Side-chain edits in a minibinder for 5-carboxymethyl-2-hydroxymuconate isomerase

The target was 5-carboxymethyl-2-hydroxymuconate isomerase from Pseudorhodoplanes, and the sequence used may represent one domain of the protein.

Target sequence: MPHIIVEYSANLDHRIDAGKLVADLHQAVIDSGIAEVAAIRTRAERRDAFKVADGAPDNAFVHVVMRLRTGRTKEVLQRMADTLLAATDRNLQAAYAIHPVAITVEMEEISNLTVRKNTIREKERTA

Starting binder, 75 residues: NRARRRRLRREARRLRRQINKIQRHYDPQFRAVDNNSGLSDAQKQAQLEAIAAKDAKQTKDLRKQERAVRRQLAQ

Computed backbone of the complex, before any changes:
Amino acid sequence: MPHIIVEYSANLDHRIDAGKLVADLHQAVIDSGIAEVAAIRTRAERRDAFKVADGAPDNAFVHVVMRLRTGRTKEVLQRMADTLLAATDRNLQAAYAIHPVAITVEMEEISNLTVRKNTIREKERTA
Amino acid sequence: NRARRRRLRREARRLRRQINKIQRHYDPQFRAVDNNSGLSDAQKQAQLEAIAAKDAKQTKDLRKQERAVRRQLAQ
């Protein structure tokens, strides 16, 4: 049931590939084994209205939130956060040439009281 | 004071206009890379980094000056 949500400042347009960032974060969560693949949902939102630090127009942000149920150790959550940060950092290399970037990865544990219906089928890999 | 702040705002706008002129030169190059379906993800990344490095090199002093002016305005 993990949700990975990215928000980024609009001044990063053309300096990141938001689709690739979403794909890389999604794959990182798959590879971690922290959750069933069919349960993982990843998305990005461009933020037109923003101000970062002292307000200089080149200042940018990327905020990654991973929401998931309780029950994992702090150590597991820390490793997941570090992995998501690394994937985000790799996607920002072009942006760093121009922008100071504030990056935050936040692990948010949510209540186990959820109602779900999921008709996605996960298929075995084929060779 | 207000006169000082007005001078700083004018200077910041002047610097941003110069930066934006250079950025308008590079933005089509970024879009062309992004739209090129013949490139792998790694190839796209390498080309985007190269274009960003050129923009950064050309605008380095302008962006440094603008940041300094905007810090004074934020006091």

The site on the target combined loops and helices. The loops supplied H14, R15, I16 and D17, along with the stretch from D54 to D58, while the helices supplied K20, R90, Q93, A94, A97 and I98.

All structures and outcomes described here were computed, and none was measured. The starting binder could not be placed on the target with confidence. Each trial made one edit to the baseline, the best design up to that point, and was ranked against it.

Trial 1. R63K exchanged arginine for lysine in the binder's second helix. Without a reliable starting pose, the arginine had no assignable contacts. The variant ranked higher and became the baseline. K63 formed a salt bridge with target D58 and a hydrogen bond to the backbone of target I98. Since both side chains are positive, the gain probably came from lysine's length or smaller charged group fitting these partners better.

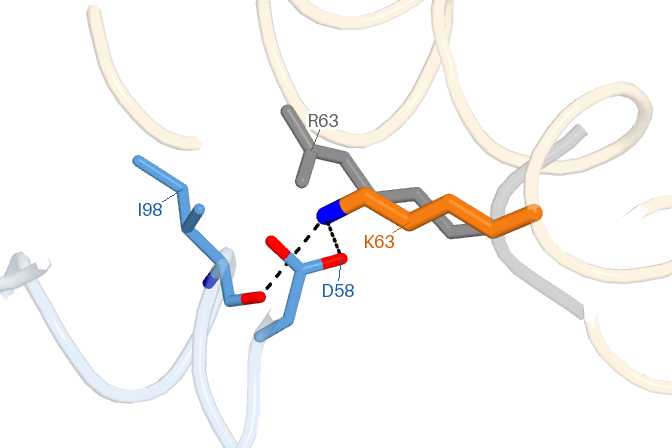
R63K is shown with the old side chain in gray, the new one in orange, and target D58 and I98 in blue. The close-ups each come from a single predicted structure, whose polar contacts are dashed; some don't hold up in repeat predictions, and the text doesn't count them.

Trial 2. E49L replaced a second-helix glutamate that lay against target Q93 and A94. This design also ranked higher, and the edit was kept. Leucine touched the same residues, plausibly suiting the alanine's methyl group better than a charge that prefers water. Elsewhere, binder Q45 gained a hydrogen bond to the target's R90 backbone, while binder A52 lost contact with target I98 and binder R70 lost its bond to the target's D54 backbone.

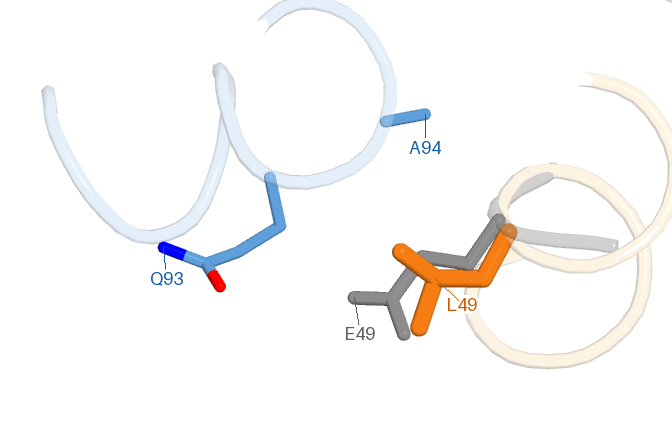
E49L is shown beside target Q93 and A94.

Trial 3. R16W put tryptophan in place of a first-helix arginine that rested on target P57 and formed a salt bridge with target D58. The variant ranked far lower and was dropped. It had no reliable pose, possibly because the bulky, neutral ring fitted poorly and could not pair with the aspartate.

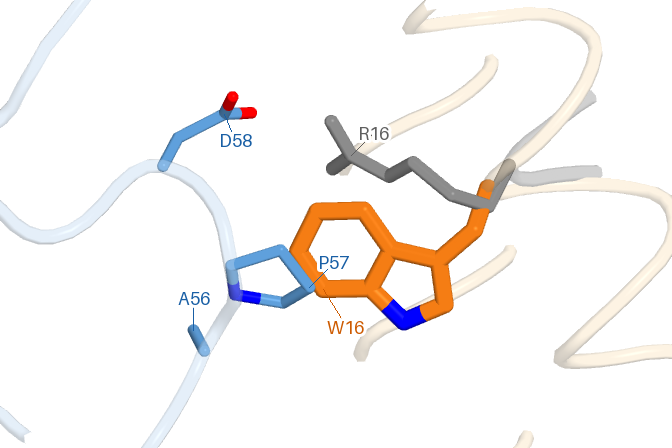
R16W is overlaid on the baseline pose, with target A56, P57 and D58.

Trial 4. R24K changed a first-helix arginine that had no persistent contact with the target. The ranking was essentially unchanged, and the baseline stayed. Lysine likewise found no steady partner, consistent with a position outside the interface. Binder Q45 lost its hydrogen bond to target R90 at no evident cost.

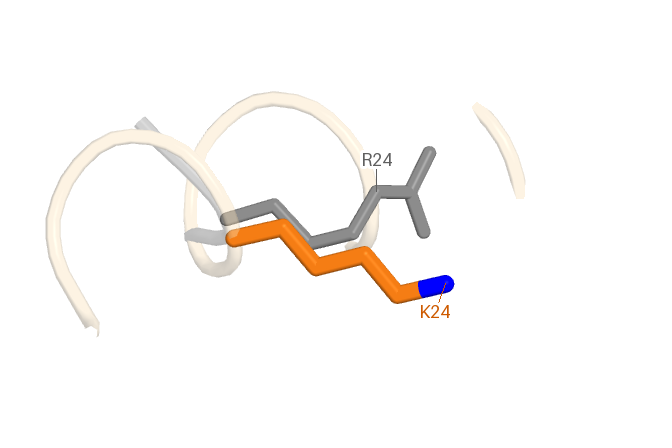
R24K is shown with no target residue near enough to draw.

Trial 5. E66S substituted serine for a second-helix glutamate that sat near the like charge of target D58. The design ranked far lower, so E66 remained. The variant could not be positioned with confidence. Removing an apparent repulsion might have been expected to help, and the contacts did not explain the result.

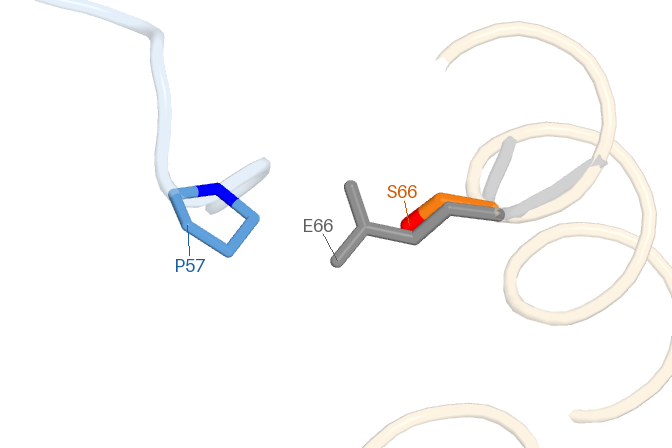
E66S is overlaid on the baseline pose, with target P57.

Trial 6. Q23W altered a first-helix glutamine linked to target R15 by a backbone hydrogen bond. It ranked lower and was set aside. Tryptophan lay against target N11, R15 and H99, and binder D34 and D41 gained contacts with target H14 and K20, respectively. However, binder D55 lost its salt bridge to target R15, binder D27 its packing against target H14, and binder Q45 its bond to target R90. The large ring may have disturbed more than it contributed.

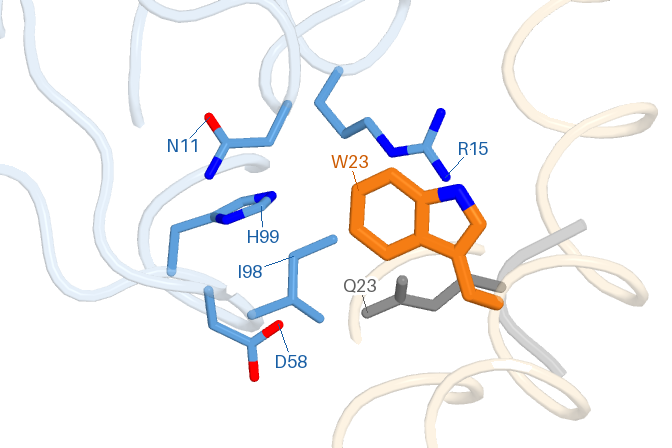
Q23W is shown among target N11, R15, D58, I98 and H99.

Trial 7. D34F replaced a first-helix aspartate that touched target D17, bringing negative charges together. The variant ranked far higher and became the new baseline. Phenylalanine spread across target R15, I16 and D17, and binder R70 regained its hydrogen bond to the target's D54 backbone. The edit probably both relieved repulsion and covered the loop with a broad nonpolar surface.

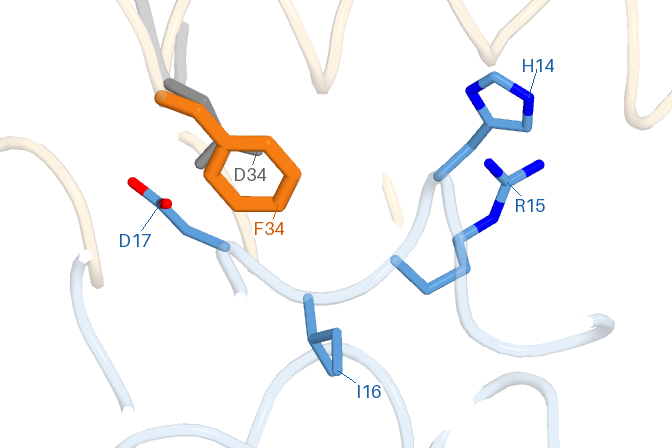
D34F is shown with target H14, R15, I16 and D17.

Trial 8. F30M introduced methionine where a first-helix phenylalanine had contacted target R15 and I98. The result ranked lower, and F30 was retained. Methionine kept only the R15 contact. Binder A52 now touched target I98, but binder Q23 lost its backbone hydrogen bond with target R15. The ring had apparently bridged the target's loop and helix in a way the flexible chain did not.

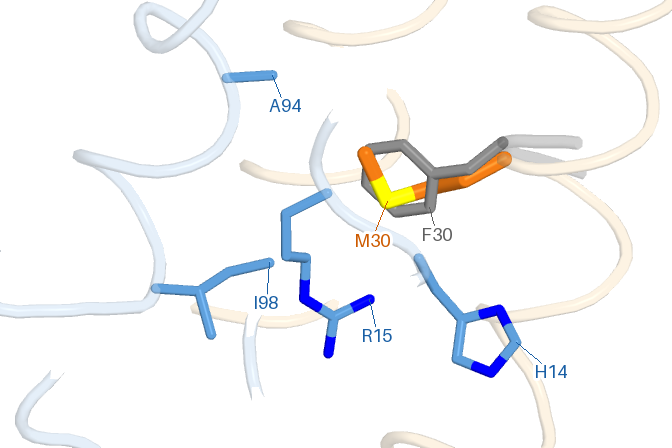
F30M is shown near target H14, R15, A94 and I98.

Trial 9. D55M changed a second-helix aspartate that formed a salt bridge with target R15 and touched target I98. The two designs ranked about level, leaving the baseline in place. Methionine packed against both residues, and binder F30 gained contact with target H14. Added packing may have offset the lost charge pair.

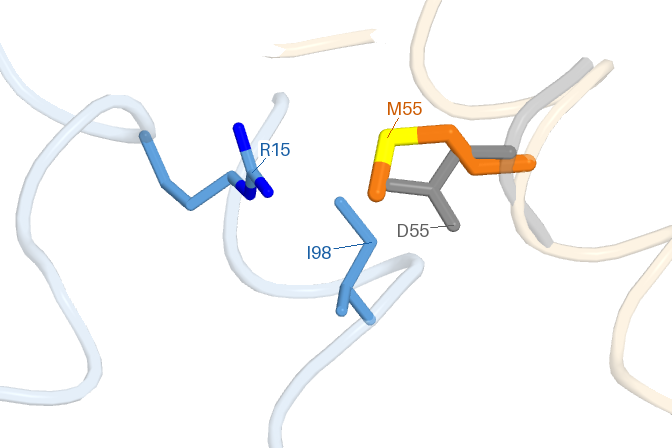
D55M is shown beside target R15 and I98.

Trial 10. F30I exchanged the binder's ring between target R15 and I98 for isoleucine. This variant ranked far lower and was not kept. Like methionine, isoleucine contacted R15 but not I98. Hydrophobicity alone seemed insufficient, and the short, branched side chain may have been less able than methionine to adapt to the space.

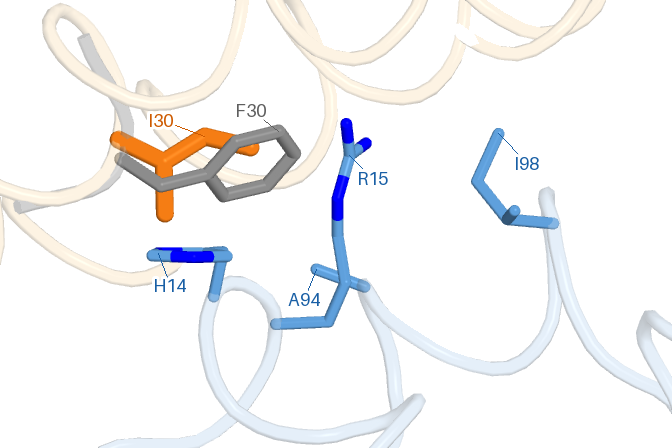
F30I is shown with target H14, R15, A94 and I98.

Trial 11. F34A removed the binder's ring that covered target R15, I16 and D17. The design ranked lower, and F34 stayed. Alanine reached only D17, although binder F30 picked up contacts with target H14 and I16. Because alanine is also uncharged, the result suggested that phenylalanine's benefit went beyond removing the original aspartate's charge.

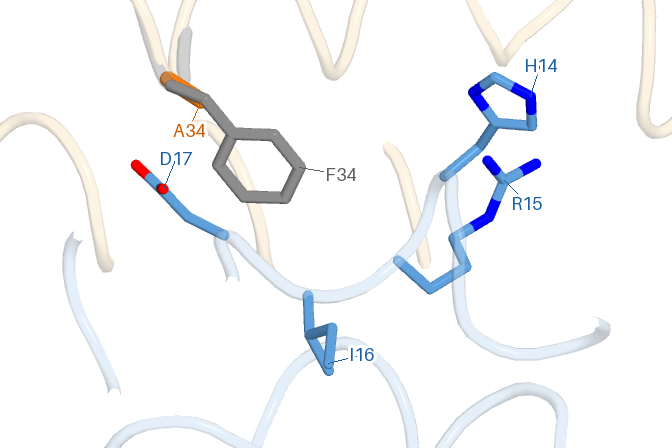
F34A is shown alongside target H14, R15, I16 and D17.

Trial 12. D27E lengthened a first-helix acid that leaned on target H14 and formed a salt bridge with target R15. The ranking hardly moved, and the edit was not carried forward. Glutamate kept the H14 contact without the salt bridge. Binder F30 gained contact with target A94, while binder E66 lost contact with target P57. This charge pair appeared dispensable, at least with the rest of the sequence unchanged.

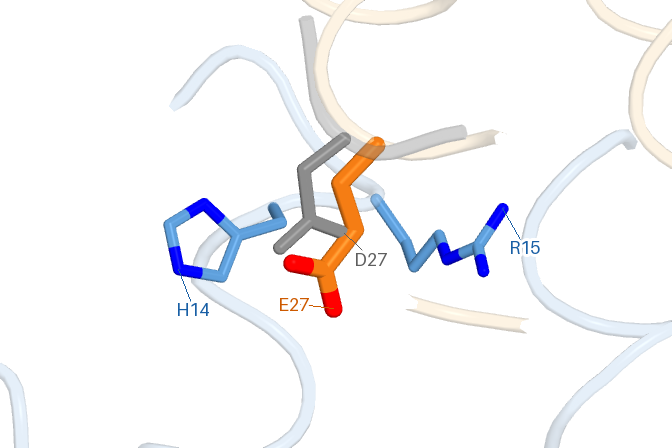
D27E is shown with target H14 and R15.

Trial 13. Q45L replaced a second-helix glutamine that hydrogen-bonded to the target's R90 backbone and lay against target Q93. It ranked about the same, so the baseline held. Leucine only grazed Q93, and binder L49 lost its contact with that residue. These interactions probably contributed little, in keeping with the tolerated loss of the same hydrogen bond in trial 4.

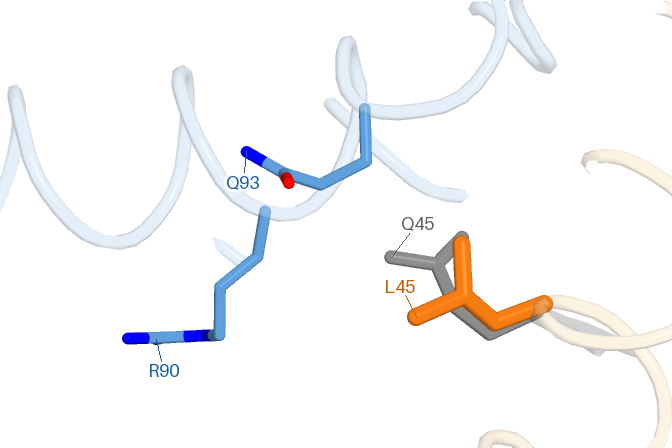
Q45L is shown near target R90 and Q93.

Trial 14. F30L placed leucine at the binder position where phenylalanine spanned target R15 and I98. The design ranked far lower and was discarded. Leucine made only glancing contact with target H14 and R15. Binder Q23 traded its backbone hydrogen bond with target R15 for another bond to that residue, binder A52 gained contact with target I98, and binder L49 lost contact with target A94. None of the three aliphatic replacements reached I98, pointing to a need for the ring's size and flat shape.

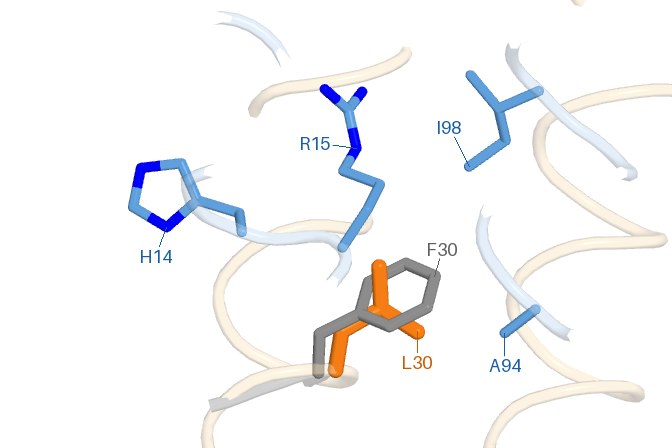
F30L is shown among target H14, R15, A94 and I98.

Trial 15. R16I substituted isoleucine for the binder arginine that touched target P57 and paired with target D58. The variant ranked lower, and R16 remained. Isoleucine preserved the proline contact but not the salt bridge, and binder R70 lost its hydrogen bonds to the backbone of target D54 and G55. New packing by binder F30, F34 and A52 did not compensate, nor did the separation of binder E66 from target D58. Together with R16W, this suggested that the charge pair mattered.

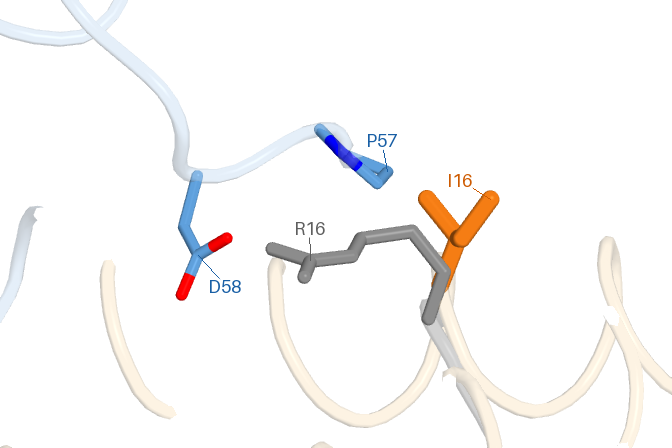
R16I is shown beside target P57 and D58.

Trial 16. R31N shortened a first-helix residue that hydrogen-bonded to target H14. There was no appreciable change in rank, and the baseline was retained. Asparagine also bonded to H14, and binder F30 and F34 both gained contact with that histidine. A neutral polar side chain seemed to serve as well as a positive one here.

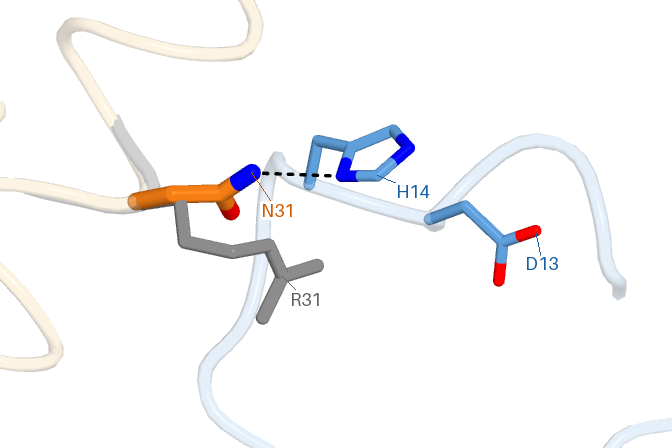
R31N is shown with target D13 and H14.

Trial 17. F34K put lysine in place of the binder's phenylalanine lying across target R15, I16 and D17. It ranked lower and was not adopted. Lysine touched only D17, with no salt bridge despite their opposite charges. Binder F30 gained contacts with target H14 and I16, while binder Q45 and E66 lost their packing against target Q93 and P57, respectively. As with alanine, reduced coverage of the loop was the likely cost.

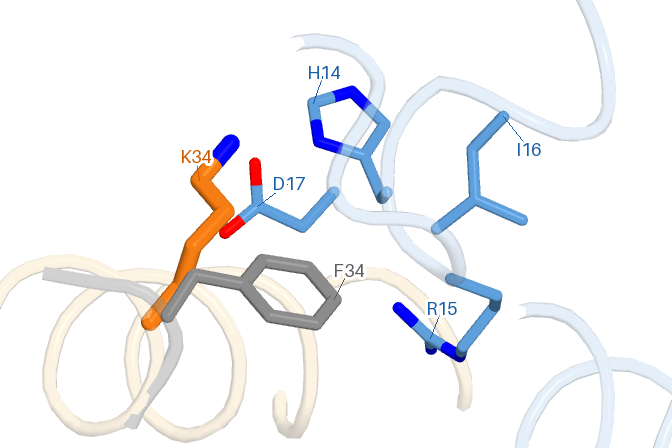
F34K is shown near target H14, R15, I16 and D17.

The best design overall came from trial 7. It carried R63K, E49L and D34F, ranked far higher than the start, and had a confidently predicted interface.

Final sequence: NRARRRRLRREARRLRRQINKIQRHYDPQFRAVFNNSGLSDAQKQAQLLAIAAKDAKQTKDLKKQERAVRRQLAQ

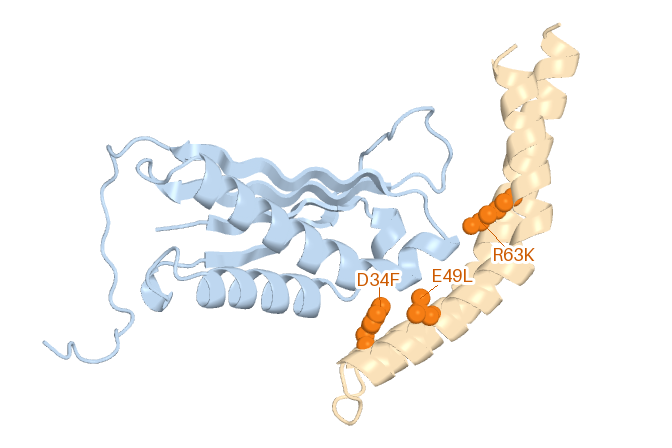
The whole final complex is shown with the target in pale blue, the binder in pale orange, and the side chains changed by D34F, E49L and R63K as orange spheres.

Against this target, the predictions favored phenylalanine at binder positions 30 and 34, the first bridging target R15 and I98 and the second covering target R15 through D17. They also favored nonpolar leucine at binder position 49, against target Q93 and A94, and positive partners for target D58, with arginine at binder position 16 and lysine at 63. Binder E66 was best retained despite its proximity to that aspartate. Binder positions 24, 27, 31, 45 and 55 each tolerated the one alternative tried, without gain.

The predictions argued against aliphatic substitutes at binder position 30, small or charged residues at 34, hydrophobic replacements at 16, tryptophan at 23 and serine at 66. The preferred binder combined aromatic coverage around target R15 with salt bridges to target D58.